# Tuning a nanobody against a SUF system FeS assembly protein

The target is a Bacteroidota protein of the SUF system, which assembles iron–sulfur clusters.

Target sequence: MTTQNTFLQVEEDIIKMLKTVYDPEIPVNIYDLGLIYDVDVQDNGKVLITMTLTAPNCPAADFIFEDVKMRVEAVKAVKECEIKLTFEPEWHRDMMSEEAKLELGFL

Starting nanobody: QLQLVETGGGLVKPGGSLRLSCVVSGFTVNYFLMAWVRQAPGKELEWVSSIGRGGRSTYYEDSVKGRFTISTDNAKNTLYLQMSSLKPEDTAVYYCARGPFFKRLAALDHWGQGTQVTVSS

Co-folded model of the target and the binder:
Amino acid sequence: MTTQNTFLQVEEDIIKMLKTVYDPEIPVNIYDLGLIYDVDVQDNGKVLITMTLTAPNCPAADFIFEDVKMRVEAVKAVKECEIKLTFEPEWHRDMMSEEAKLELGFL
Amino acid sequence: QLQLVETGGGLVKPGGSLRLSCVVSGFTVNYFLMAWVRQAPGKELEWVSSIGRGGRSTYYEDSVKGRFTISTDNAKNTLYLQMSSLKPEDTAVYYCARGPFFKRLAALDHWGQGTQVTVSS
């Protein structure tokens, strides 16, 4: 039934879905950009995603949040996705994956 | 190059305390999720504690809650694990690790070499 391996698979599936979400102005997915600060998979099927934006008044914010919620809720064991926006700490380009840094020319 | 170097392990009696340190170079400790992971003799790796980006959100495995405290000192680029009320079950090699946002082992991408903690009467 539910095991530690099952929770790890749900987290991996959530990561895969987060890699499909983009800021429309940046050609790197939000996971590789380092916008995801925490993924909390709870026993009741609720997922709390703590995330940020590259700037506090990003006009695409609502679109990104709706896309995150939709894609994470598509994961089989997930019943509900809630998003917590934070700017503590503020996003910094060093938070990007090595692949994202290479693609955007920071390496 | 990225380096994580653990220190502070040792032999301690049950009920005792130790403070583990992980000095980080090549990246800023507060820009990533940092974790402590341990491996007891003959057992698999076990996540112990994580601290989120910014050094504010802390997470603990149930058996260490109330006894262990994770923290960072960004000025020294160092991650800490303060361990108290130590039990023989806490005997393990303790690793410092970095991840992008998860408190789980699968998300950790850089690891230290580990430091031995032995809790024995």
């Amino acid at each position: 039934m539910t095991t530690q391996n099952t929770f790890l698979q749900v987290e991996e599936d959530i990561i895969k879905m987060l890699k499909t979400v983009y800021d429309p102005e940046i050609p790197v997915n939000i996971y590789d950009l380092g916008l995801i600060y925490d993924v909390d998979v709870q026993d009741n099927g609720k997922v709390l995603i703590t995330m940020t934006l590259t700037a506090p008044n990003c006009p695409a914010a609502d679109f990104i949040f709706e896309d995150v919620k939709m894609r994470v809720e598509a994961v089989k064991a997930v019943k509900e996705c809630e998003i917590k926006l934070t700017f503590e700490p503020e996003w910094h380009r060093d938070m990007m994956s090595e692949e994202a840094k290479l693609e955007l020319g920071f390496l | 190059q990225l380096q994580l170097v653990e220190t502070g392990g040792g032999l301690v009696k049950p009920g005792g305390s130790l403070r583990l340190s992980c000095v980080v170079s090549g990246f800023t400790v507060n820009y990533f999720l940092m974790a402590w992971v341990r491996q007891a003799p003959g057992k698999e790796l076990e996540w112990v504690s994580s601290i989120g980006r910014g050094g504010r959100s802390t997470y603990y495995e149930d058996s260490v809650k109330g006894r262990f405290t994770i923290s960072t000192d960004n000025a020294k680029n160092t991650l800490y694990l303060q361990m108290s009320s130590l039990k023989p079950e806490d005997t393990a090699v303790y690793y410092c690790a970095r991840g992008p946002f998860f408190k789980r082992l699968a998300a950790l991408d850089h690891w230290g070499q580990g430091t031995q903690v032995t809790v024995s009467s």

The site spans a target helix carrying L8, E11, E12 and I15, a strand running from Y37 to D40, and a region that includes E88, P89, H92, D94 and M95. It mixes acidic side chains with hydrophobic patches.

Numbering is sequential along each chain, with no antibody scheme applied. All structures and binding effects here, however plausible, are computed predictions and not measurements. Each trial makes one change to the template, meaning the best design so far.

## Trial 1: R53M

In the binder's CDR2, R53 lies against target Y37 and hydrogen-bonds to the backbone of target G34. What happens with methionine here?

Prediction: Predicted binding is reduced, and R53 stays. Methionine cannot be placed reliably, but its side chain cannot donate a hydrogen bond, which may explain the loss.

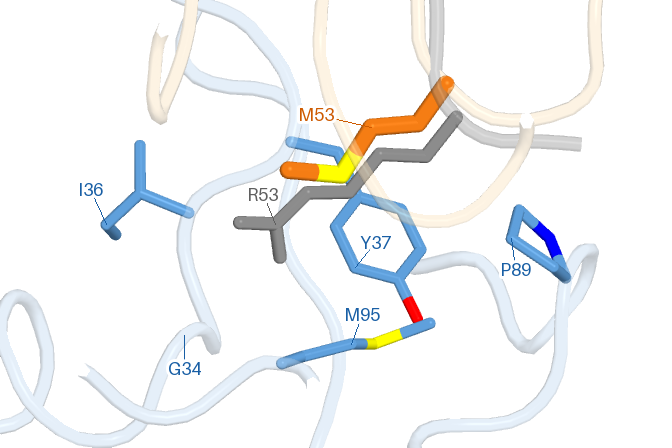
R53M, with the old side chain in gray, the new one in orange, and target G34, I36, Y37, P89 and M95 in blue. Throughout, dashed lines are the polar contacts of just the one model drawn; the discussion ignores those that don't recur across predictions.

## Trial 2: R56K

Binder R56, also in CDR2, rests against target E88 and forms a salt bridge with it. How does lysine compare?

Prediction: Predicted binding is unchanged, so the template keeps R56. Lysine also pairs with E88, suggesting that either positive group can make this contact.

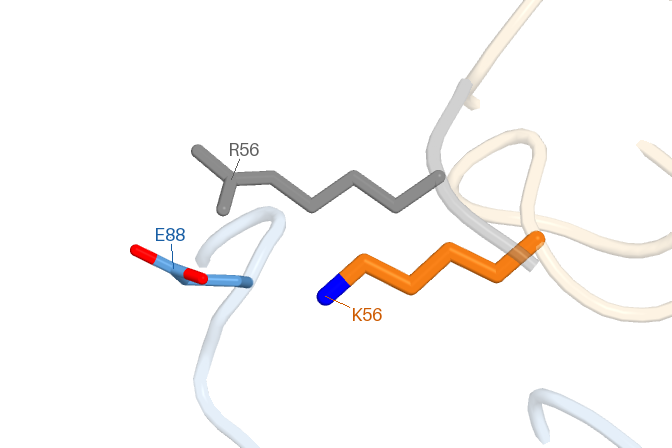
R56K beside target E88.

## Trial 3: Y31L

The binder's Y31, in CDR1, sits against target H92, D94 and M95. What does leucine do in its place?

Prediction: Predicted affinity falls, and Y31 is retained. The new geometry is uncertain, though a branched aliphatic side chain may cover this patch less well than a flat ring.

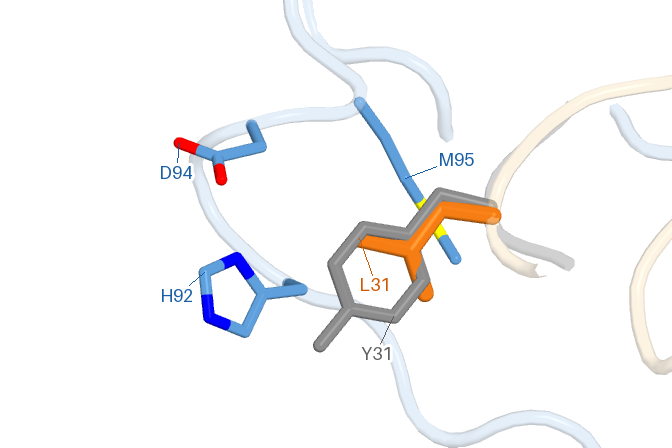
Y31L with target H92, D94 and M95.

## Trial 4: R53W

Binder R53 touches target Y37 and bonds to the G34 backbone. How does the design fare with tryptophan?

Prediction: There is a large predicted loss, and R53 remains. No dependable placement emerges for tryptophan. Its rigid bulk probably fits poorly where slender, flexible arginine reaches a backbone oxygen.

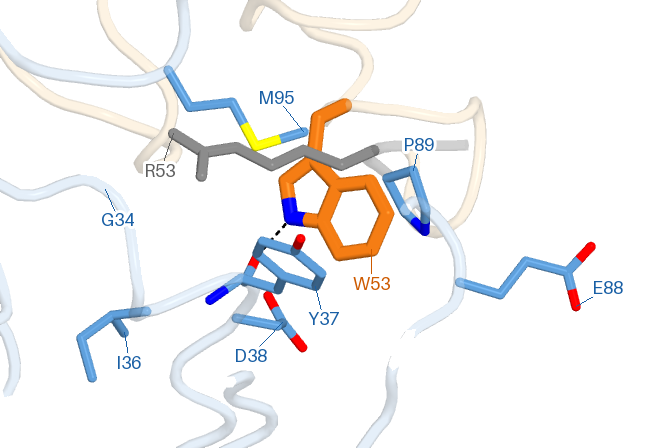
R53W among target residues including G34, I36, Y37 and M95.

## Trial 5: F102S

In CDR3, binder F102 leans on E11 and I15 of the target helix. What follows from a change to serine?

Prediction: Predicted binding is improved, and F102S enters the template. Serine gives up the I15 contact and hydrogen-bonds to E11. A small hydroxyl group likely suits this acidic neighbor better than a nonpolar ring does.

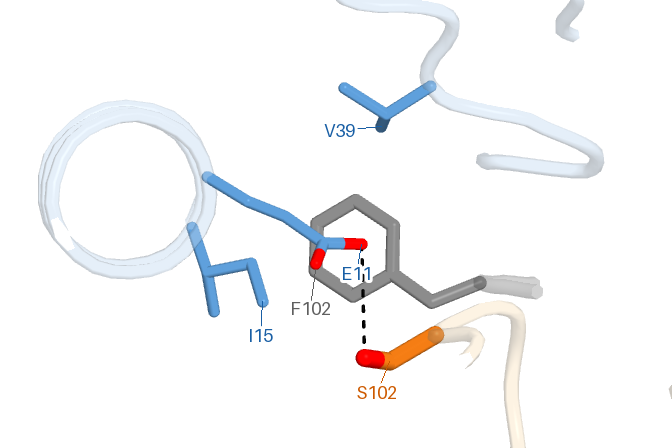
F102S with target E11, I15 and V39.

## Trial 6: G52S

Binder G52, in CDR2, has no lasting contact with the target. What is the effect of serine here?

Prediction: Predicted affinity rises sharply, and G52S is carried forward. S52 sits against target D38, while binder R56 gains contact with target T50 and T86, including a hydrogen bond to T86. Serine may fill a small gap and steady a loop that glycine leaves flexible.

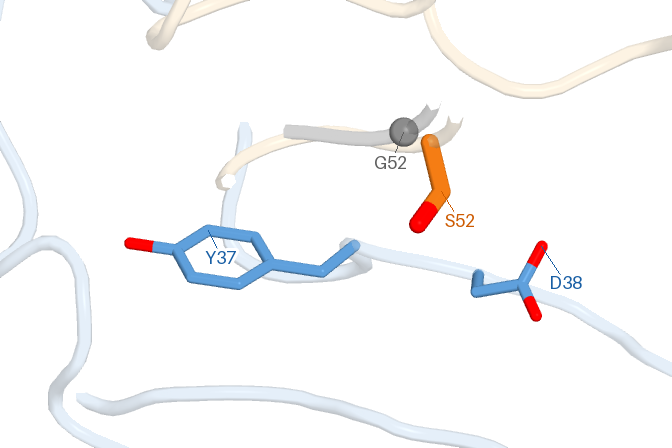
G52S next to target Y37 and D38.

## Trial 7: F101V

In the current template, binder F101 of CDR3 contacts target I15, Y31, I36 and V39. How does valine perform?

Prediction: The result is a large predicted gain, and F101V joins the template. Valine keeps target Y31, I36 and V39, loses I15 and adds D38. Binder Y31 now reaches target P89, binder Y59 reaches target D40, and the backbone of binder K103 hydrogen-bonds to target E11. Binder R56 loses its contact with target T50 and a hydrogen bond to the E88 backbone. The smaller hydrophobic side chain may let the surrounding loops settle closer.

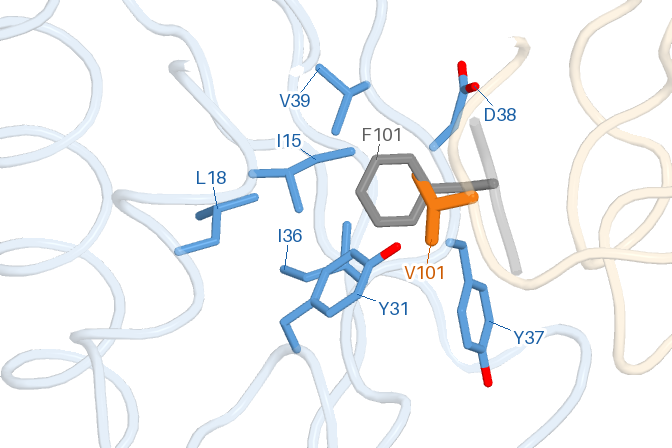
F101V among target residues including I15, Y31, I36, D38 and V39.

## Trial 8: Y31F

Binder Y31 now lies against target P89, H92, D94 and M95. What happens when phenylalanine removes its hydroxyl?

Prediction: Predicted affinity holds steady, and the template keeps Y31. Phenylalanine loses D94 but retains the other contacts. Together with the leucine result, this suggests that the ring matters more than the hydroxyl.

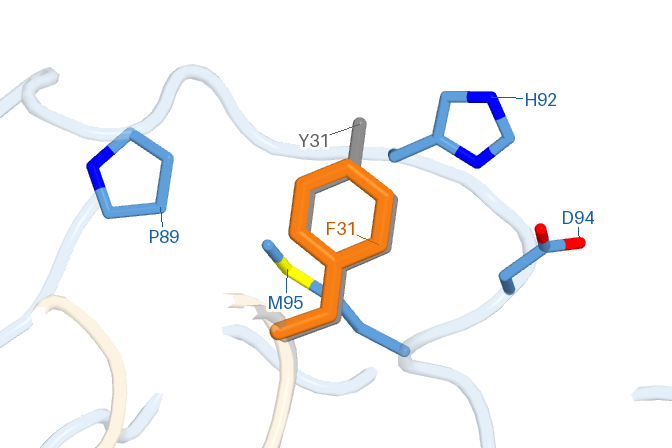
Y31F with target P89, H92, D94 and M95.

## Trial 9: S102R

Binder S102 hydrogen-bonds to target E11. How does arginine fare beside this acidic helix?

Prediction: Predicted binding is reduced, so S102 stays. Arginine touches target E12 and I15 and forms a salt bridge with E12, but loses the E11 bond and approaches the positive target K19. Repulsion may contribute, as may size, since bulky phenylalanine also trails serine here.

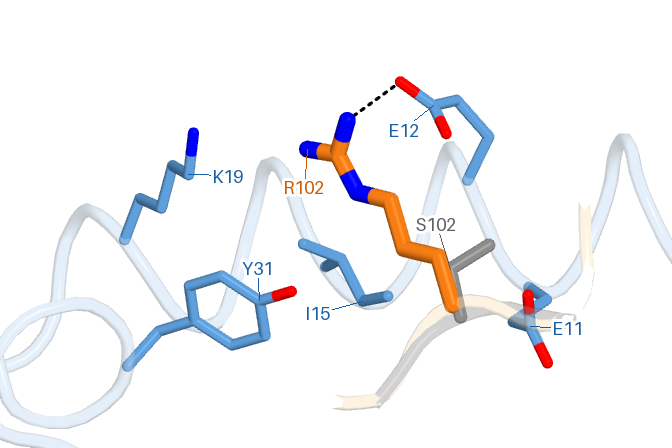
S102R near target E11, E12, I15 and K19.

## Trial 10: Y59K

Binder Y59, in CDR2, contacts target D38 and D40 and hydrogen-bonds to D38. What does lysine bring?

Prediction: The change leaves predicted binding about the same, and Y59 is kept. A salt bridge with D40 replaces the tyrosine's contacts, apparently an even trade.

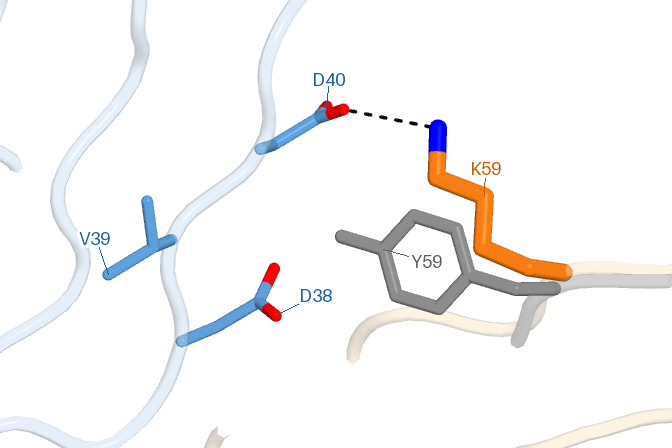
Y59K alongside target D38, V39 and D40.

## Trial 11: R104H

In CDR3, binder R104 now rests on target L8 and E12, forming a salt bridge with E12. How does histidine compare?

Prediction: Predicted binding is unchanged, and R104 remains. Histidine keeps only the L8 contact. The salt bridge may add little, as is common for charge pairs exposed to water.

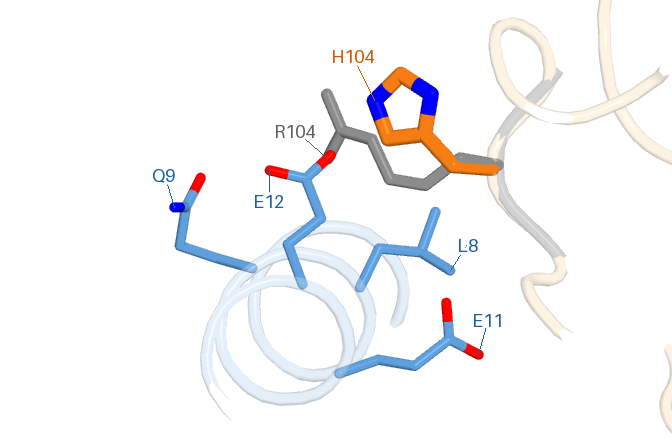
R104H with target L8, Q9, E11 and E12.

## Trial 12: S57D

Binder S57, in CDR2, hydrogen-bonds to target D38. What results from placing aspartate there?

Prediction: There is no clear predicted gain or loss, and S57 stays. Aspartate touches D38, losing the hydrogen bond and bringing negative charges together. The contacts do not explain why this is tolerated.

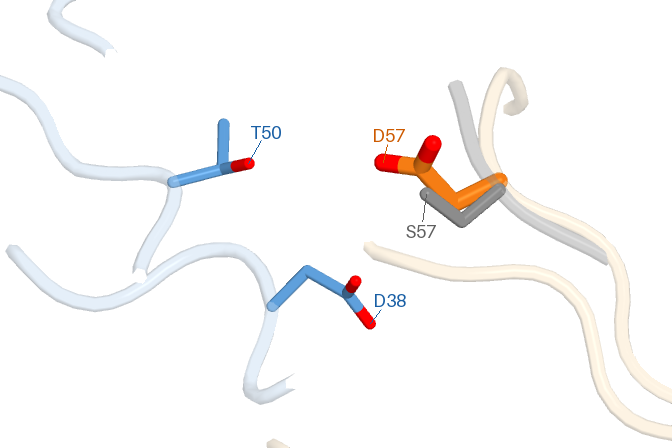
S57D near target D38 and T50.

## Trial 13: R56I

Binder R56 now touches and hydrogen-bonds to target T86, close to the like charge of target K84. What does isoleucine do here?

Prediction: Predicted affinity stays level, and the template keeps R56. Isoleucine lies against target Y37 and T50. Nonpolar contact and relief from repulsion may offset the lost hydrogen bond.

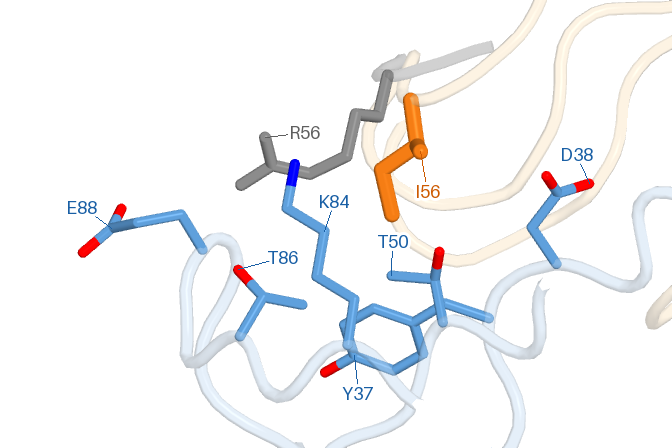
R56I among target residues including Y37, T50, K84 and T86.

## Trial 14: R56K

With binder R56 bonded to target T86 and near K84, how does lysine fare in this template?

Prediction: Once more, predicted binding is unchanged, and R56 stays. Lysine only grazes target E88, suggesting that little depends on the particular contacts at this position.

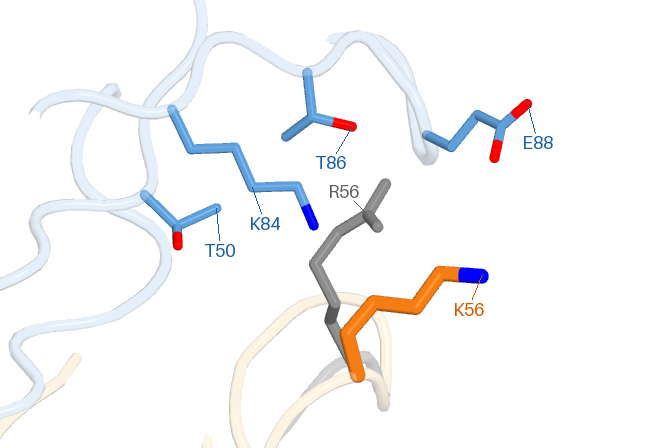
R56K with target T50, K84, T86 and E88.

## Trial 15: F32I

Binder F32, in CDR1, makes only glancing contact with target D94. What follows from a change to isoleucine?

Prediction: Predicted affinity falls, so F32 is retained. Isoleucine has no persistent target contact, and binder Y31 loses target P89, although binder R53 and R56 gain hydrogen bonds to the backbones of target G34 and E88, respectively. The ring at position 32 may help position its neighbor Y31.

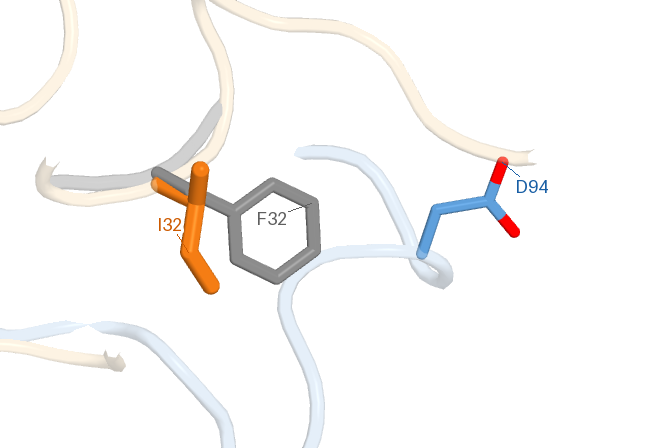
F32I beside target D94.

## Trial 16: F32Y

Binder F32 just brushes target D94. What happens when tyrosine adds a hydroxyl to its ring?

Prediction: Predicted binding is essentially unchanged, and F32 stays. Tyrosine hydrogen-bonds to the D94 backbone, and binder R56 bonds to the backbone of target E88. The ring probably preserves the loop's shape, while the new bonds may merely replace bonds to water.

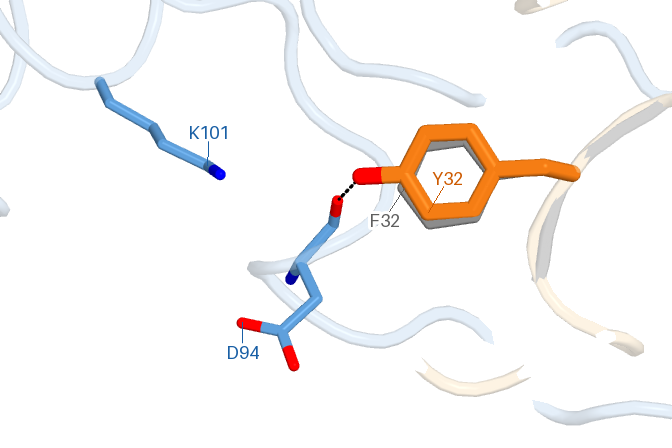
F32Y with target D94 and K101.

## Trial 17: N30G

Binder N30, in CDR1, lightly touches target P89. What is the effect of removing its side chain with glycine?

Prediction: Predicted affinity is about the same, and the template keeps N30. Glycine makes similarly faint contact with P89, so the asparagine side chain seems to contribute little.

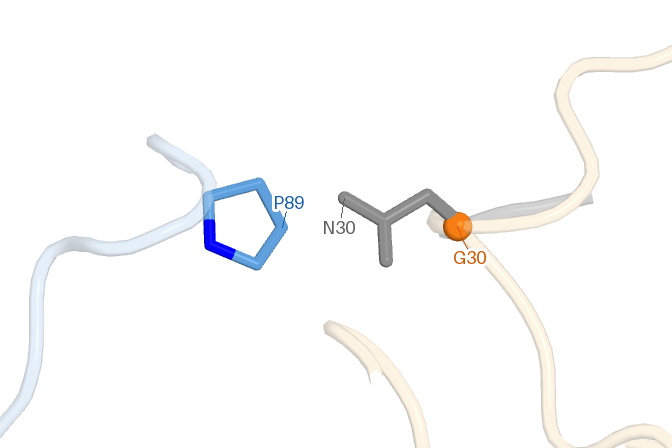
N30G next to target P89.

## The best design and what the target wants

The best design carries G52S, F101V and F102S. It shows a large predicted gain in binding over the start, and its interface is modelled with confidence.

Final nanobody: QLQLVETGGGLVKPGGSLRLSCVVSGFTVNYFLMAWVRQAPGKELEWVSSISRGGRSTYYEDSVKGRFTISTDNAKNTLYLQMSSLKPEDTAVYYCARGPVSKRLAALDHWGQGTQVTVSS

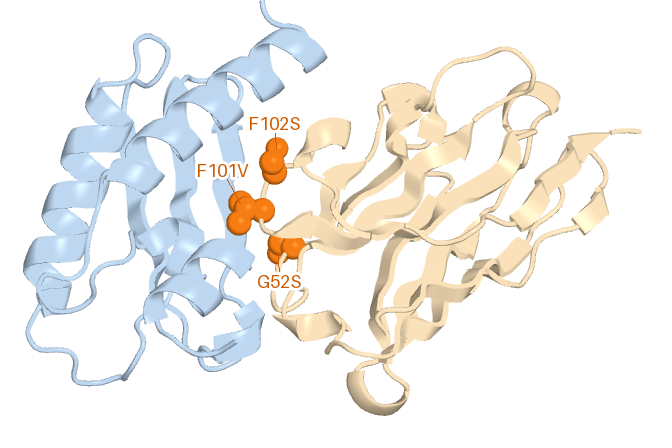
The final complex, with the target in pale blue, the binder in pale orange and the side chains that differ from the start as orange spheres.

In CDR3, the predictions favor compact side chains: hydrophobic valine at binder position 101, against target Y31, I36 and V39, and serine at 102, bonded to target E11. Binder K103, which is not varied, also engages target E11 and the V39 backbone.

In CDR2, they favor serine at 52 against target D38, which binder S57 and Y59 also hydrogen-bond. They favor arginine at 53, which in the final model lies on target Y37 and bonds to the backbones of target I36 and M95. In CDR1, they favor aromatic rings at both 31 and 32.

Binder positions 30, 56, 57, 59 and 104 tolerate the changes tried, and a new salt bridge does not guarantee a predicted gain, even on this acidic surface. The predictions argue against methionine or tryptophan at 53, glycine at 52, bulky side chains at 101 and 102, and aliphatic replacements for the CDR1 rings.